# Mutating a minibinder against a bacterial ABC transporter ATP-binding protein

The target is a bacterial ABC transporter ATP-binding protein.

Target sequence: MSRIASANSSTRQHEPARPEAHTPAVEVTDLRKEFIRRDRRTGRRSIKRRVAVLKDVSFCIERGECVAILGQNGSGKSTLVRLLSTLLLNDGGSARVFDYDVFTEPRPIRRLVNRVSVEASFFKKMSSVENLSYAARFYGMTARETRTQIPEILERVGFPLDRRGDSMEDLSRGMQQKVALARALLTSPVLLLLDEPTTGLDPRSKLEVQGFIRDLRAGHDVTILLCTHDLDEAELLADRVGILDRGELLVLEPADELRRRYKAATLEEAFFAATGRSFELGSDEEGGRP

Starting minibinder: GLDKSDPDYEDFRMLVAFGGLMLLAEIKEDSIEEEKRRKNLKKALKSKEFLEMLFKEYKKEKDDDTFPGIFLDTFDDWEAMNQ

A model of the two together, with the target as the first chain:
């Protein structure tokens, strides 16, 4: 190996050839995650196999950007969200959130990130205000901060304040999801991870939650990663759309660029072109296989 | 072990209940590793040793870290000790 070639490689990597480059909010490089699972095809619980759930996934999210990741169940979306929120450890590659490594530096990340799941858990007999008060304490907020911020955040998410004393079990799923959004915003996160945030909501509640997310995006104060299987939602809310399939991120571009790349009239056509799938012929090899 | 007369005890008790609610909901059972971790978390929530470790860390760290972080770090330590 020539010393000149090694020196040139090092020197070239240090060149200031990227003016005005900004540190991204999220930087994922060859991220890999595997699980050991029981083989479900035969019902035999003693058979174990290693399953790659994320297969060298690479991408970045710019500060203030909203990126949607489209994928079917089993594509790796929730695993990606859990890794970025420091709930799982990766098996290879790296993920950085505002330049903190998720594997080696999880504590700073936990103060910058919050997550909303498809079905949020609450103390069902307690009110929205009581649940938010305990969540604020859980996140390390003072009682003084809590008293002033909870009504403000409930108002921001469109929760009717005259119902703030009603028990959570008396609220619709749409209202509960607004409380989950309010809970995630209590700490003023700089990265918000939305995992199927409108799945299972009635159409009006879905539009209201989507409207709130759109308004939040327009402010550019928060970076958003939206994981969804809803193509219209991804196109409505995201600056760029990624297609995650079987643990691989196939593409990440604005929706119109995706349509152009795959010569598709709709994002749905682009998705099918990118994944190569037909549910009628190939679907038994995913969650349906024993 | 836990001193119920400690002025932080009632807040801690509710934080543990809330933390248990939140973290158990976040652990899927899609793999052997996740099944074991969920089982261990259920054991930890019933363990005086874990709750004493967690209370100690909570009082020490509550101004410097969030409770989810304190909980997760303490749980990882407890899990390693009880392998």
């Amino acid at each position: 190996m020539s010393r000149i070639a090694s020196a040139n490689s090092s020197t070239r990597q240090h060149e200031p050839a990227r003016p005005e480059a900004h540190t991204p909010a999220v930087e994922v490089t060859d991220l890999r995650k595997e699980f050991i699972r029981r083989d479900r095809r035969t019902g035999r619980r003693s058979i174990k196999r290693r399953v790659a759930v994320l297969k060298d996934v690479s991408f970045c999210i710019e500060r203030g950007e909203c990126v949607a990741i489209l994928g079917q169940n089993g594509s790796g979306k929730s695993t990606l969200v859990r890794l970025l929120s420091t709930l799982l450890l990766n098996d290879g590659g790296s993920a950085r959130v505002f330049d903190y490594d998720v594997f080696t530096e999880p504590r700073p990340i936990r103060r910058l990130v919050n997550r909303v799941s498809v079905e949020a858990s609450f103390f069902k007999k307690m009110s929205s205000v009581e649940n938010l008060s305990y969540a604020a304490r859980f996140y390390g907020m003072t009682a003084r901060e809590t008293r002033t911020q909870i009504p403000e955040i409930l108002e921001r998410v469109g929760f009717p304040l005259d119902r703030r004393g009603d028990s959570m079990e008396d609220l619709s799923r749409g209202m509960q999801q607004k409380v989950a959004l309010a809970r995630a915003l209590l700490t003023s996160p700089v990265l918000l991870l939305l995992d199927e945030p409108t799945t299972g909501l009635d159409p009006r509640s879905k539009l209201e939650v989507q409207g709130f997310i759109r308004d939040l995006r327009a402010g550019h104060d928060v970076t958003i990663l939206l994981c969804t299987h809803d193509l219209d939602e991804a196109e409505l809310l995201a600056d760029r759309v990624g297609i995650l399939d079987r643990g691989e991120l196939l593409v990440l571009e604005p929706a119109d660029e995706l349509r152009r790349r795959y010569k598709a009239a709709t994002l749905e056509e682009a998705f099918f072109a990118a994944t190569g799938r037909s549910f009628e012929l190939g679907s038994d090899e995913e969650g349906g296989r024993p | 072990g836990l001193d119920k007369s400690d002025p932080d005890y009632e807040d801690f008790r509710m934080l543990v209940a809330f933390g248990g609610l939140m973290l158990l909901a976040e652990i899927k059972e899609d793999s052997i590793e996740e099944e074991k971790r969920r089982k261990n978390l259920k054991k930890a929530l019933k363990s005086k040793e874990f709750l004493e470790m967690l209370f100690k860390e909570y009082k020490k760290e509550k101004d410097d870290d969030t409770f989810p972080g304190i909980f997760l770090d303490t749980f990882d330590d407890w899990e390693a000790m009880n392998q």

Every structure and every change in binding described here is a computed prediction, and none has been checked by measurement.

## Round 1: L21->Q

L21, in the binder's first helix, rests against the target's S121, F122 and F123. What happens if it becomes a polar glutamine?

The variant ranks about the same as the start, which remains the current lead. Q21 keeps only the F123 contact, so the other two appear to contribute little.

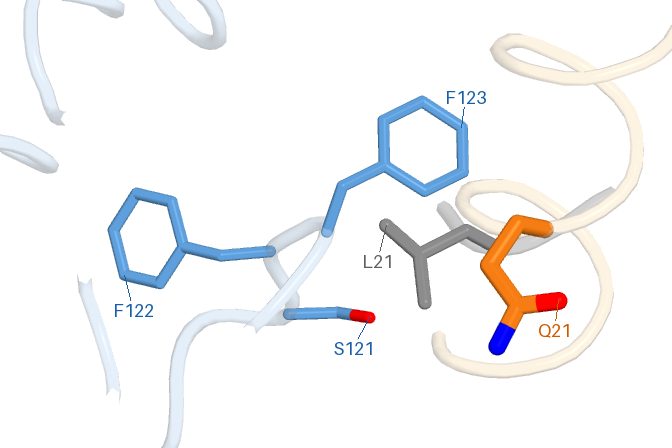
L21->Q beside the target's S121, F122 and F123, with the old side chain gray, the new one orange and target residues blue. In every panel, a dashed line is a polar contact in that particular model; a bond that most other predictions lack is treated as absent in the text.

## Round 2: L21->F

How does that same patch respond when the leucine gives way to an aromatic ring?

Again the mutation is computed to be neutral, and leucine stays. F21 meets all three target residues, just as L21 does, so its extra bulk seems to find nothing new.

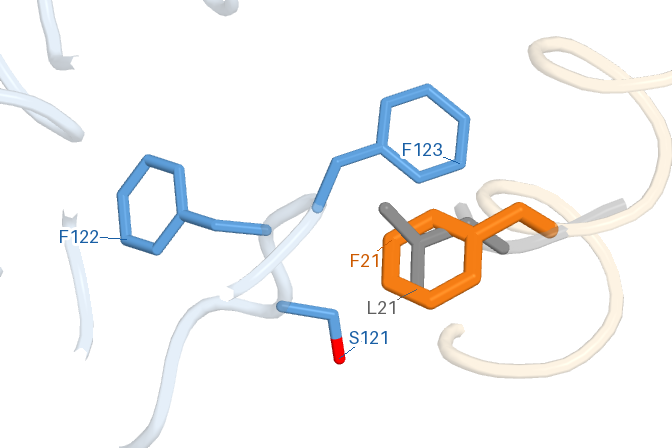
L21->F with the target's S121, F122 and F123.

## Round 3: E33->Q

In helix 2, the binder's E33 touches the target's F35 and I36 and hydrogen-bonds to the I36 backbone. Does it matter if glutamine takes away the charge?

The ranking hardly moves, and the mutation is dropped. Q33 makes the same contacts, none of which requires a negative charge.

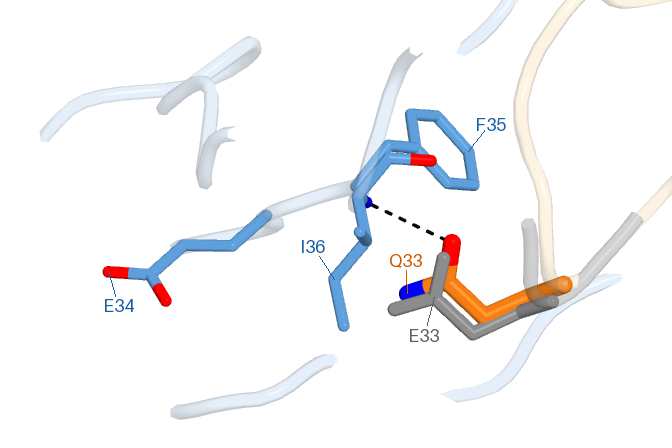
E33->Q next to the target's E34, F35 and I36.

## Round 4: G69->N

G69, in the binder's fourth helix, only grazes the target's R110. What does an asparagine do here?

It ranks far better, and this design becomes the current lead. N69 lies against the target's R107 and R110, hydrogen-bonding to R110 and to the R107 backbone. An amide can both donate and accept hydrogen bonds, which probably lets it use partners that glycine cannot reach. Elsewhere, the binder's D30 gains a salt bridge to the target's R82, while the binder's E33 loses its contacts.

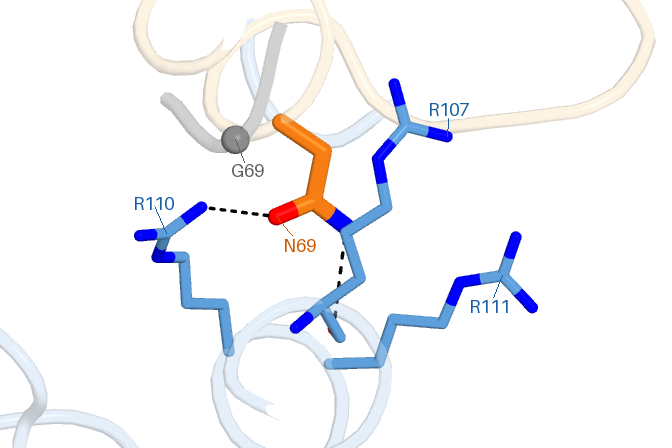
G69->N among the target's R107, R110 and R111.

## Round 5: D30->G

Besides that salt bridge, the binder's loop residue D30 contacts the target's F35 and makes a backbone hydrogen bond to its R37. What follows if glycine replaces it?

The mutation is computed to be strongly unfavorable, so D30 stays. G30 retains only a faint touch on R37. Losing the charge pair is a likely cause, and glycine may also loosen the loop.

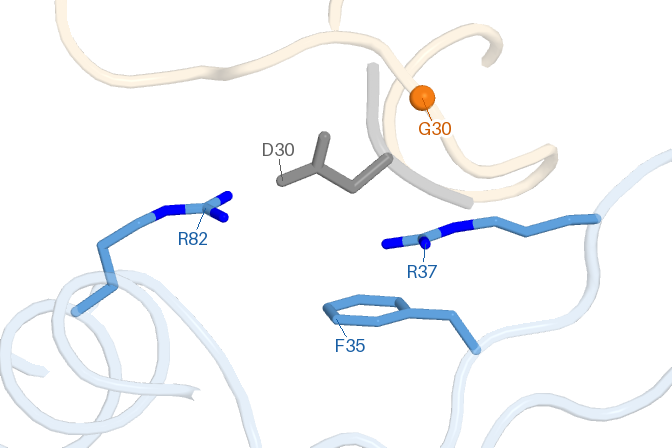
D30->G with the target's F35, R37 and R82.

## Round 6: F18->E/N69->Y

The binder's F18, in helix 1, sits among the target's F123, Y134, A135 and F138, while N69 bonds to the target's R107 and R110. How does the design fare with glutamate at 18 and tyrosine at 69?

It ranks far worse than the current lead and is set aside. The variant cannot be placed reliably on the target, so its contacts are unknown. Burying a charge among aromatic rings is usually costly, and tyrosine may not fit where the amide does, but this round cannot divide the blame.

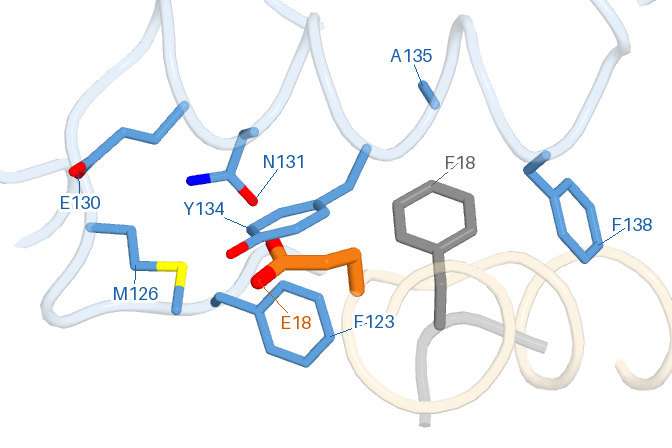
F18->E, laid onto the earlier design's pose, with target residues including F123, Y134, A135 and F138.

## Round 7: E34->K

The binder's E34, in helix 2, pairs with the target's R82 and touches its L88. What if lysine reverses the charge?

The result is computed to be highly unfavorable, and E34 is kept. No dependable bound arrangement emerges. Plausibly, an attraction to R82 has turned into a repulsion.

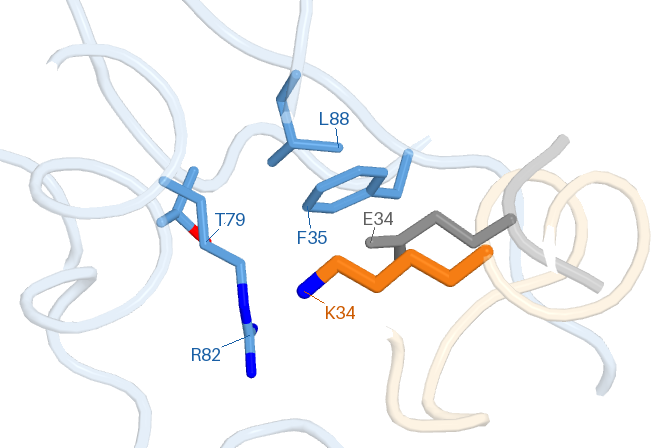
E34->K near the target's F35, T79, R82 and L88.

## Round 8: L21->E/E26->M

In helix 1, L21 covers the target's S121, F122 and F123, and E26 touches the target's L87 and forms a salt bridge with its R115. What comes of putting glutamate at 21 and methionine at 26?

The pair ranks far worse, and neither is carried forward. E21 just brushes S121, M26 keeps L87 without the salt bridge, and the binder shifts, bringing its own R37 near the target's like-charged R110. Since position 21 has tolerated two other residues, the lost bridge is a reasonable suspect, although a charge beside two phenylalanines could also hurt.

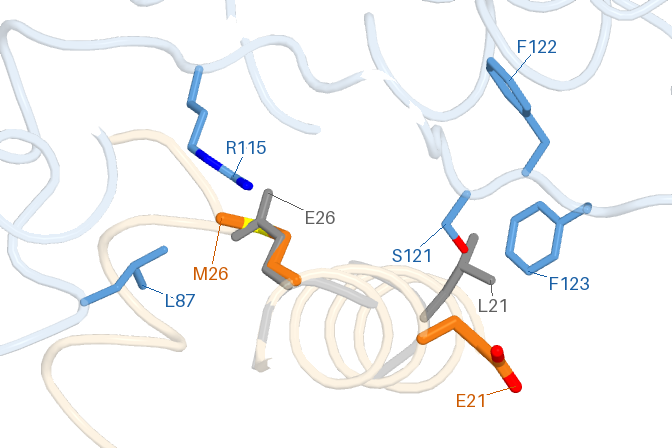
L21->E/E26->M with the target's L87, R115, S121, F122 and F123.

## Round 9: A17->E

A17, in helix 1, scarcely reaches the target's F123. Does a longer, acidic glutamate make a difference?

The variant ranks level with the current lead, which keeps its alanine. E17 does lie against F123, but an acid probably gains little from an aromatic neighbor.

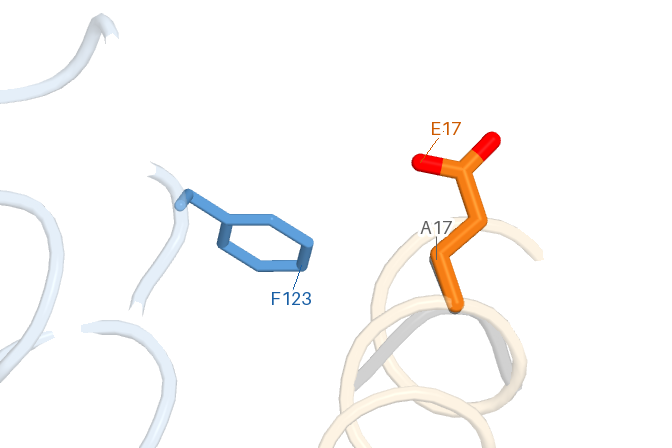
A17->E beside the target's F123.

## Round 10: P68->E/D77->R

In helix 4, P68 leans on the target's F138 and Y139, while D77 has no lasting contact with the target. How do glutamate at 68 and arginine at 77 compare?

Together they are computed to be favorable, and both enter the current lead. E68 contacts the target's R110 and F138, and the backbones of the binder's F67 and E68 both hydrogen-bond to the F138 backbone. Proline lacks a backbone NH, so replacing it may permit this pairing. R77 still has no steady partner, yet neither mutation is tested alone and the credit belongs to the pair.

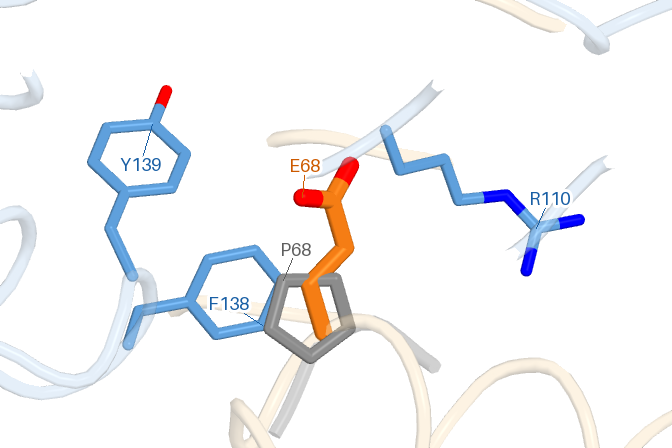
P68->E with the target's R110, F138 and Y139.

## Round 11: D30->E

The binder's D30 still engages the target's F35, R37 and R82. What if the acid grows by one carbon?

The change is computed to be about neutral, so aspartate remains. E30 preserves those contacts and adds a salt bridge to R37, with no evident benefit. Taken with the glycine result, this suggests that having an acid matters more than its length.

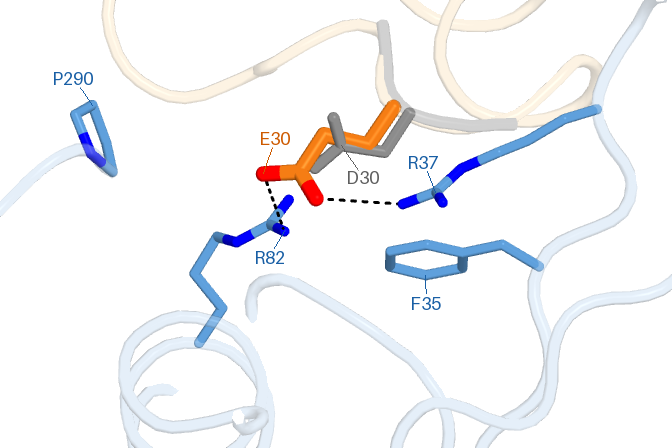
D30->E with the target's F35, R37, R82 and P290.

## Round 12: F18->Y/E33->D

The binder's F18 occupies the target pocket of F123, Y134, A135 and F138, and its E33 now touches the target's I36. What is the effect of adding a hydroxyl to the first and shortening the second?

The design ranks much like the current lead, and neither mutation is retained. Y18 keeps the pocket contacts and hydrogen-bonds to the target's R183, while D33 makes no persistent contact. Both changes may be harmless, or a gain may cancel a loss.

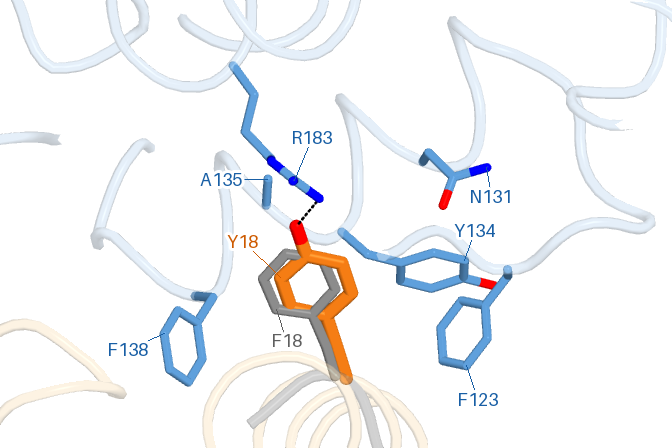
F18->Y among the target's F123, Y134, A135, F138 and R183.

## Round 13: D73->A

D73, in helix 4, forms a salt bridge with the target's R107. Where does the design land when it is trimmed to alanine?

It ranks about the same, and the current lead stands. A73 hardly reaches R107, so this bridge appears dispensable, perhaps because other binder residues also engage that arginine.

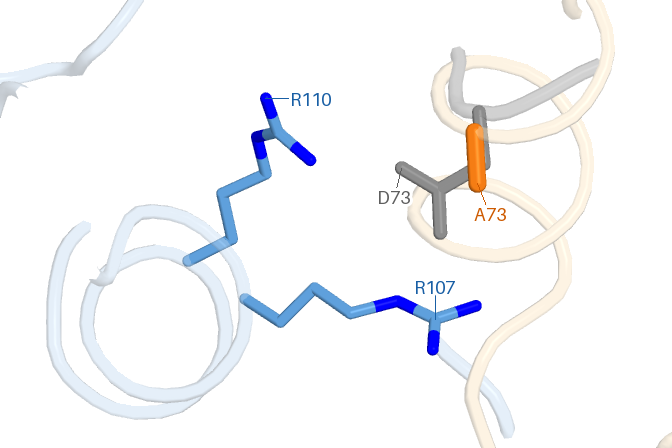
D73->A beside the target's R107 and R110.

## Round 14: D11->L

D11, in helix 1, makes a salt bridge to the target's R137. What happens with a nonpolar leucine in its place?

This variant ranks better and becomes the current lead. L11 settles against the target's Y134, while the binder's F18 trades its contact with Y134 for one with the target's R183. Covering an aromatic surface is probably worth more here than a charge pair that competes with water.

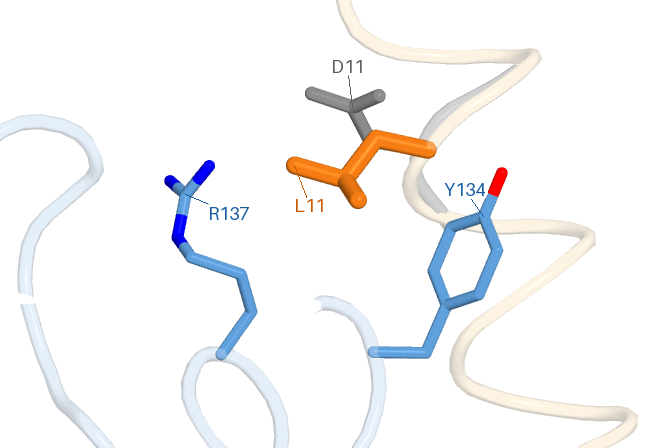
D11->L with the target's Y134 and R137.

## Round 15: A17->F

In the current lead, A17 rests on the target's F123. How does a phenylalanine fare beside that ring?

The mutation is computed to be unfavorable, and alanine stays. F17 touches the same F123, but its neighbors rearrange: the binder's L11, M14 and F18 lose the target's Y134, M126 and R183 respectively, with L11 moving to R137 and F18 to Y134. A rigid ring may crowd this face in a way that the flexible glutamate of round 9 does not.

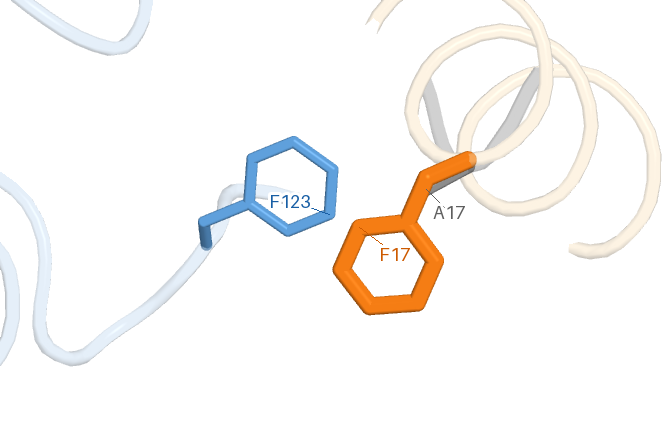
A17->F next to the target's F123.

## Round 16: E68->T

The binder's E68 now contacts the target's R110, F138 and Y139, and shares a backbone hydrogen bond with F138. What does a shorter, branched threonine do?

It ranks far worse, so E68 is kept. T68 touches only F138 and loses the backbone bond, and the binder's L11 slips off the target's Y134. Simply removing proline is evidently not enough. Glutamate's reach, and perhaps its charge near R110, seem to matter.

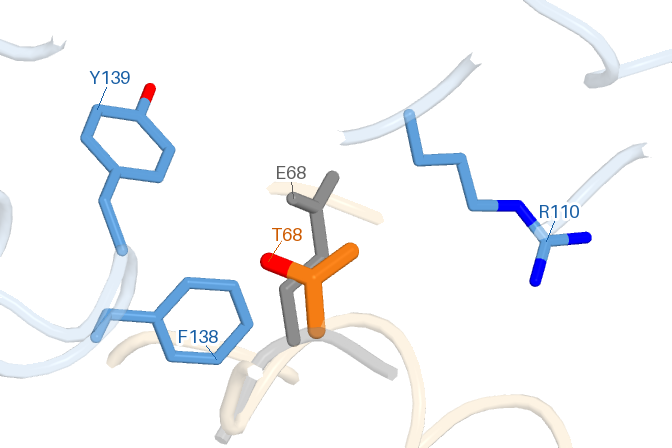
E68->T with the target's R110, F138 and Y139.

## Round 17: E26->D

The binder's E26 touches the target's L87, pairs with its R115 and hydrogen-bonds to its S117. What changes with the shorter aspartate?

The ranking is essentially unchanged, and glutamate stays. D26 holds all three partners and adds a backbone hydrogen bond to the target's R82. Either acid appears able to serve this site.

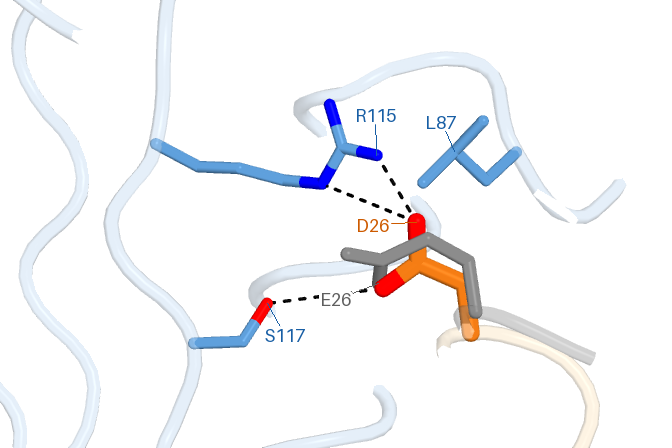
E26->D with the target's L87, R115 and S117.

## The design carrying D11->L/P68->E/G69->N/D77->R

The best design overall is the one from round 14. It ranks far better than the start, and its interface is predicted with confidence.

Final sequence: GLDKSDPDYELFRMLVAFGGLMLLAEIKEDSIEEEKRRKNLKKALKSKEFLEMLFKEYKKEKDDDTFENIFLDTFDRWEAMNQ

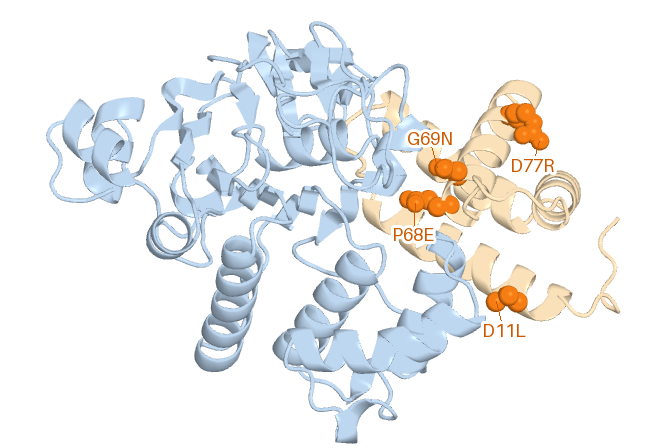
The whole final complex, with the target pale blue, the binder pale orange and the side chains that differ from the start as orange spheres.

## What this target wants from a binder

Along helix 1, the predictions favor a nonpolar face, made of L11, M14, L15 and F18, against the target's F123, Y134 and F138. Binder position 18 appears to suit an aromatic ring, and position 11 does better with leucine than with aspartate. Position 17 accepts alanine or glutamate but disfavors phenylalanine, while position 21 tolerates leucine, glutamine or phenylalanine.

In helix 4, they favor asparagine at 69, hydrogen-bonding to the target's R110 and lying against its R107, and glutamate at 68, reaching R110 while its backbone pairs with the target's F138.

Between these patches, they favor acids: binder position 26 facing the target's R115, and positions 30 and 34 facing its R82. Aspartate and glutamate rank alike at 26 and 30. The acids at binder positions 33 and 73 seem optional, so a modelled contact alone does not show that a residue is needed.

The predictions argue against glycine at binder position 30, lysine at 34 and threonine at 68. They also caution against an acid at 18 or 21, tyrosine at 69 and methionine at 26, though less firmly, because those mutations appear only in pairs.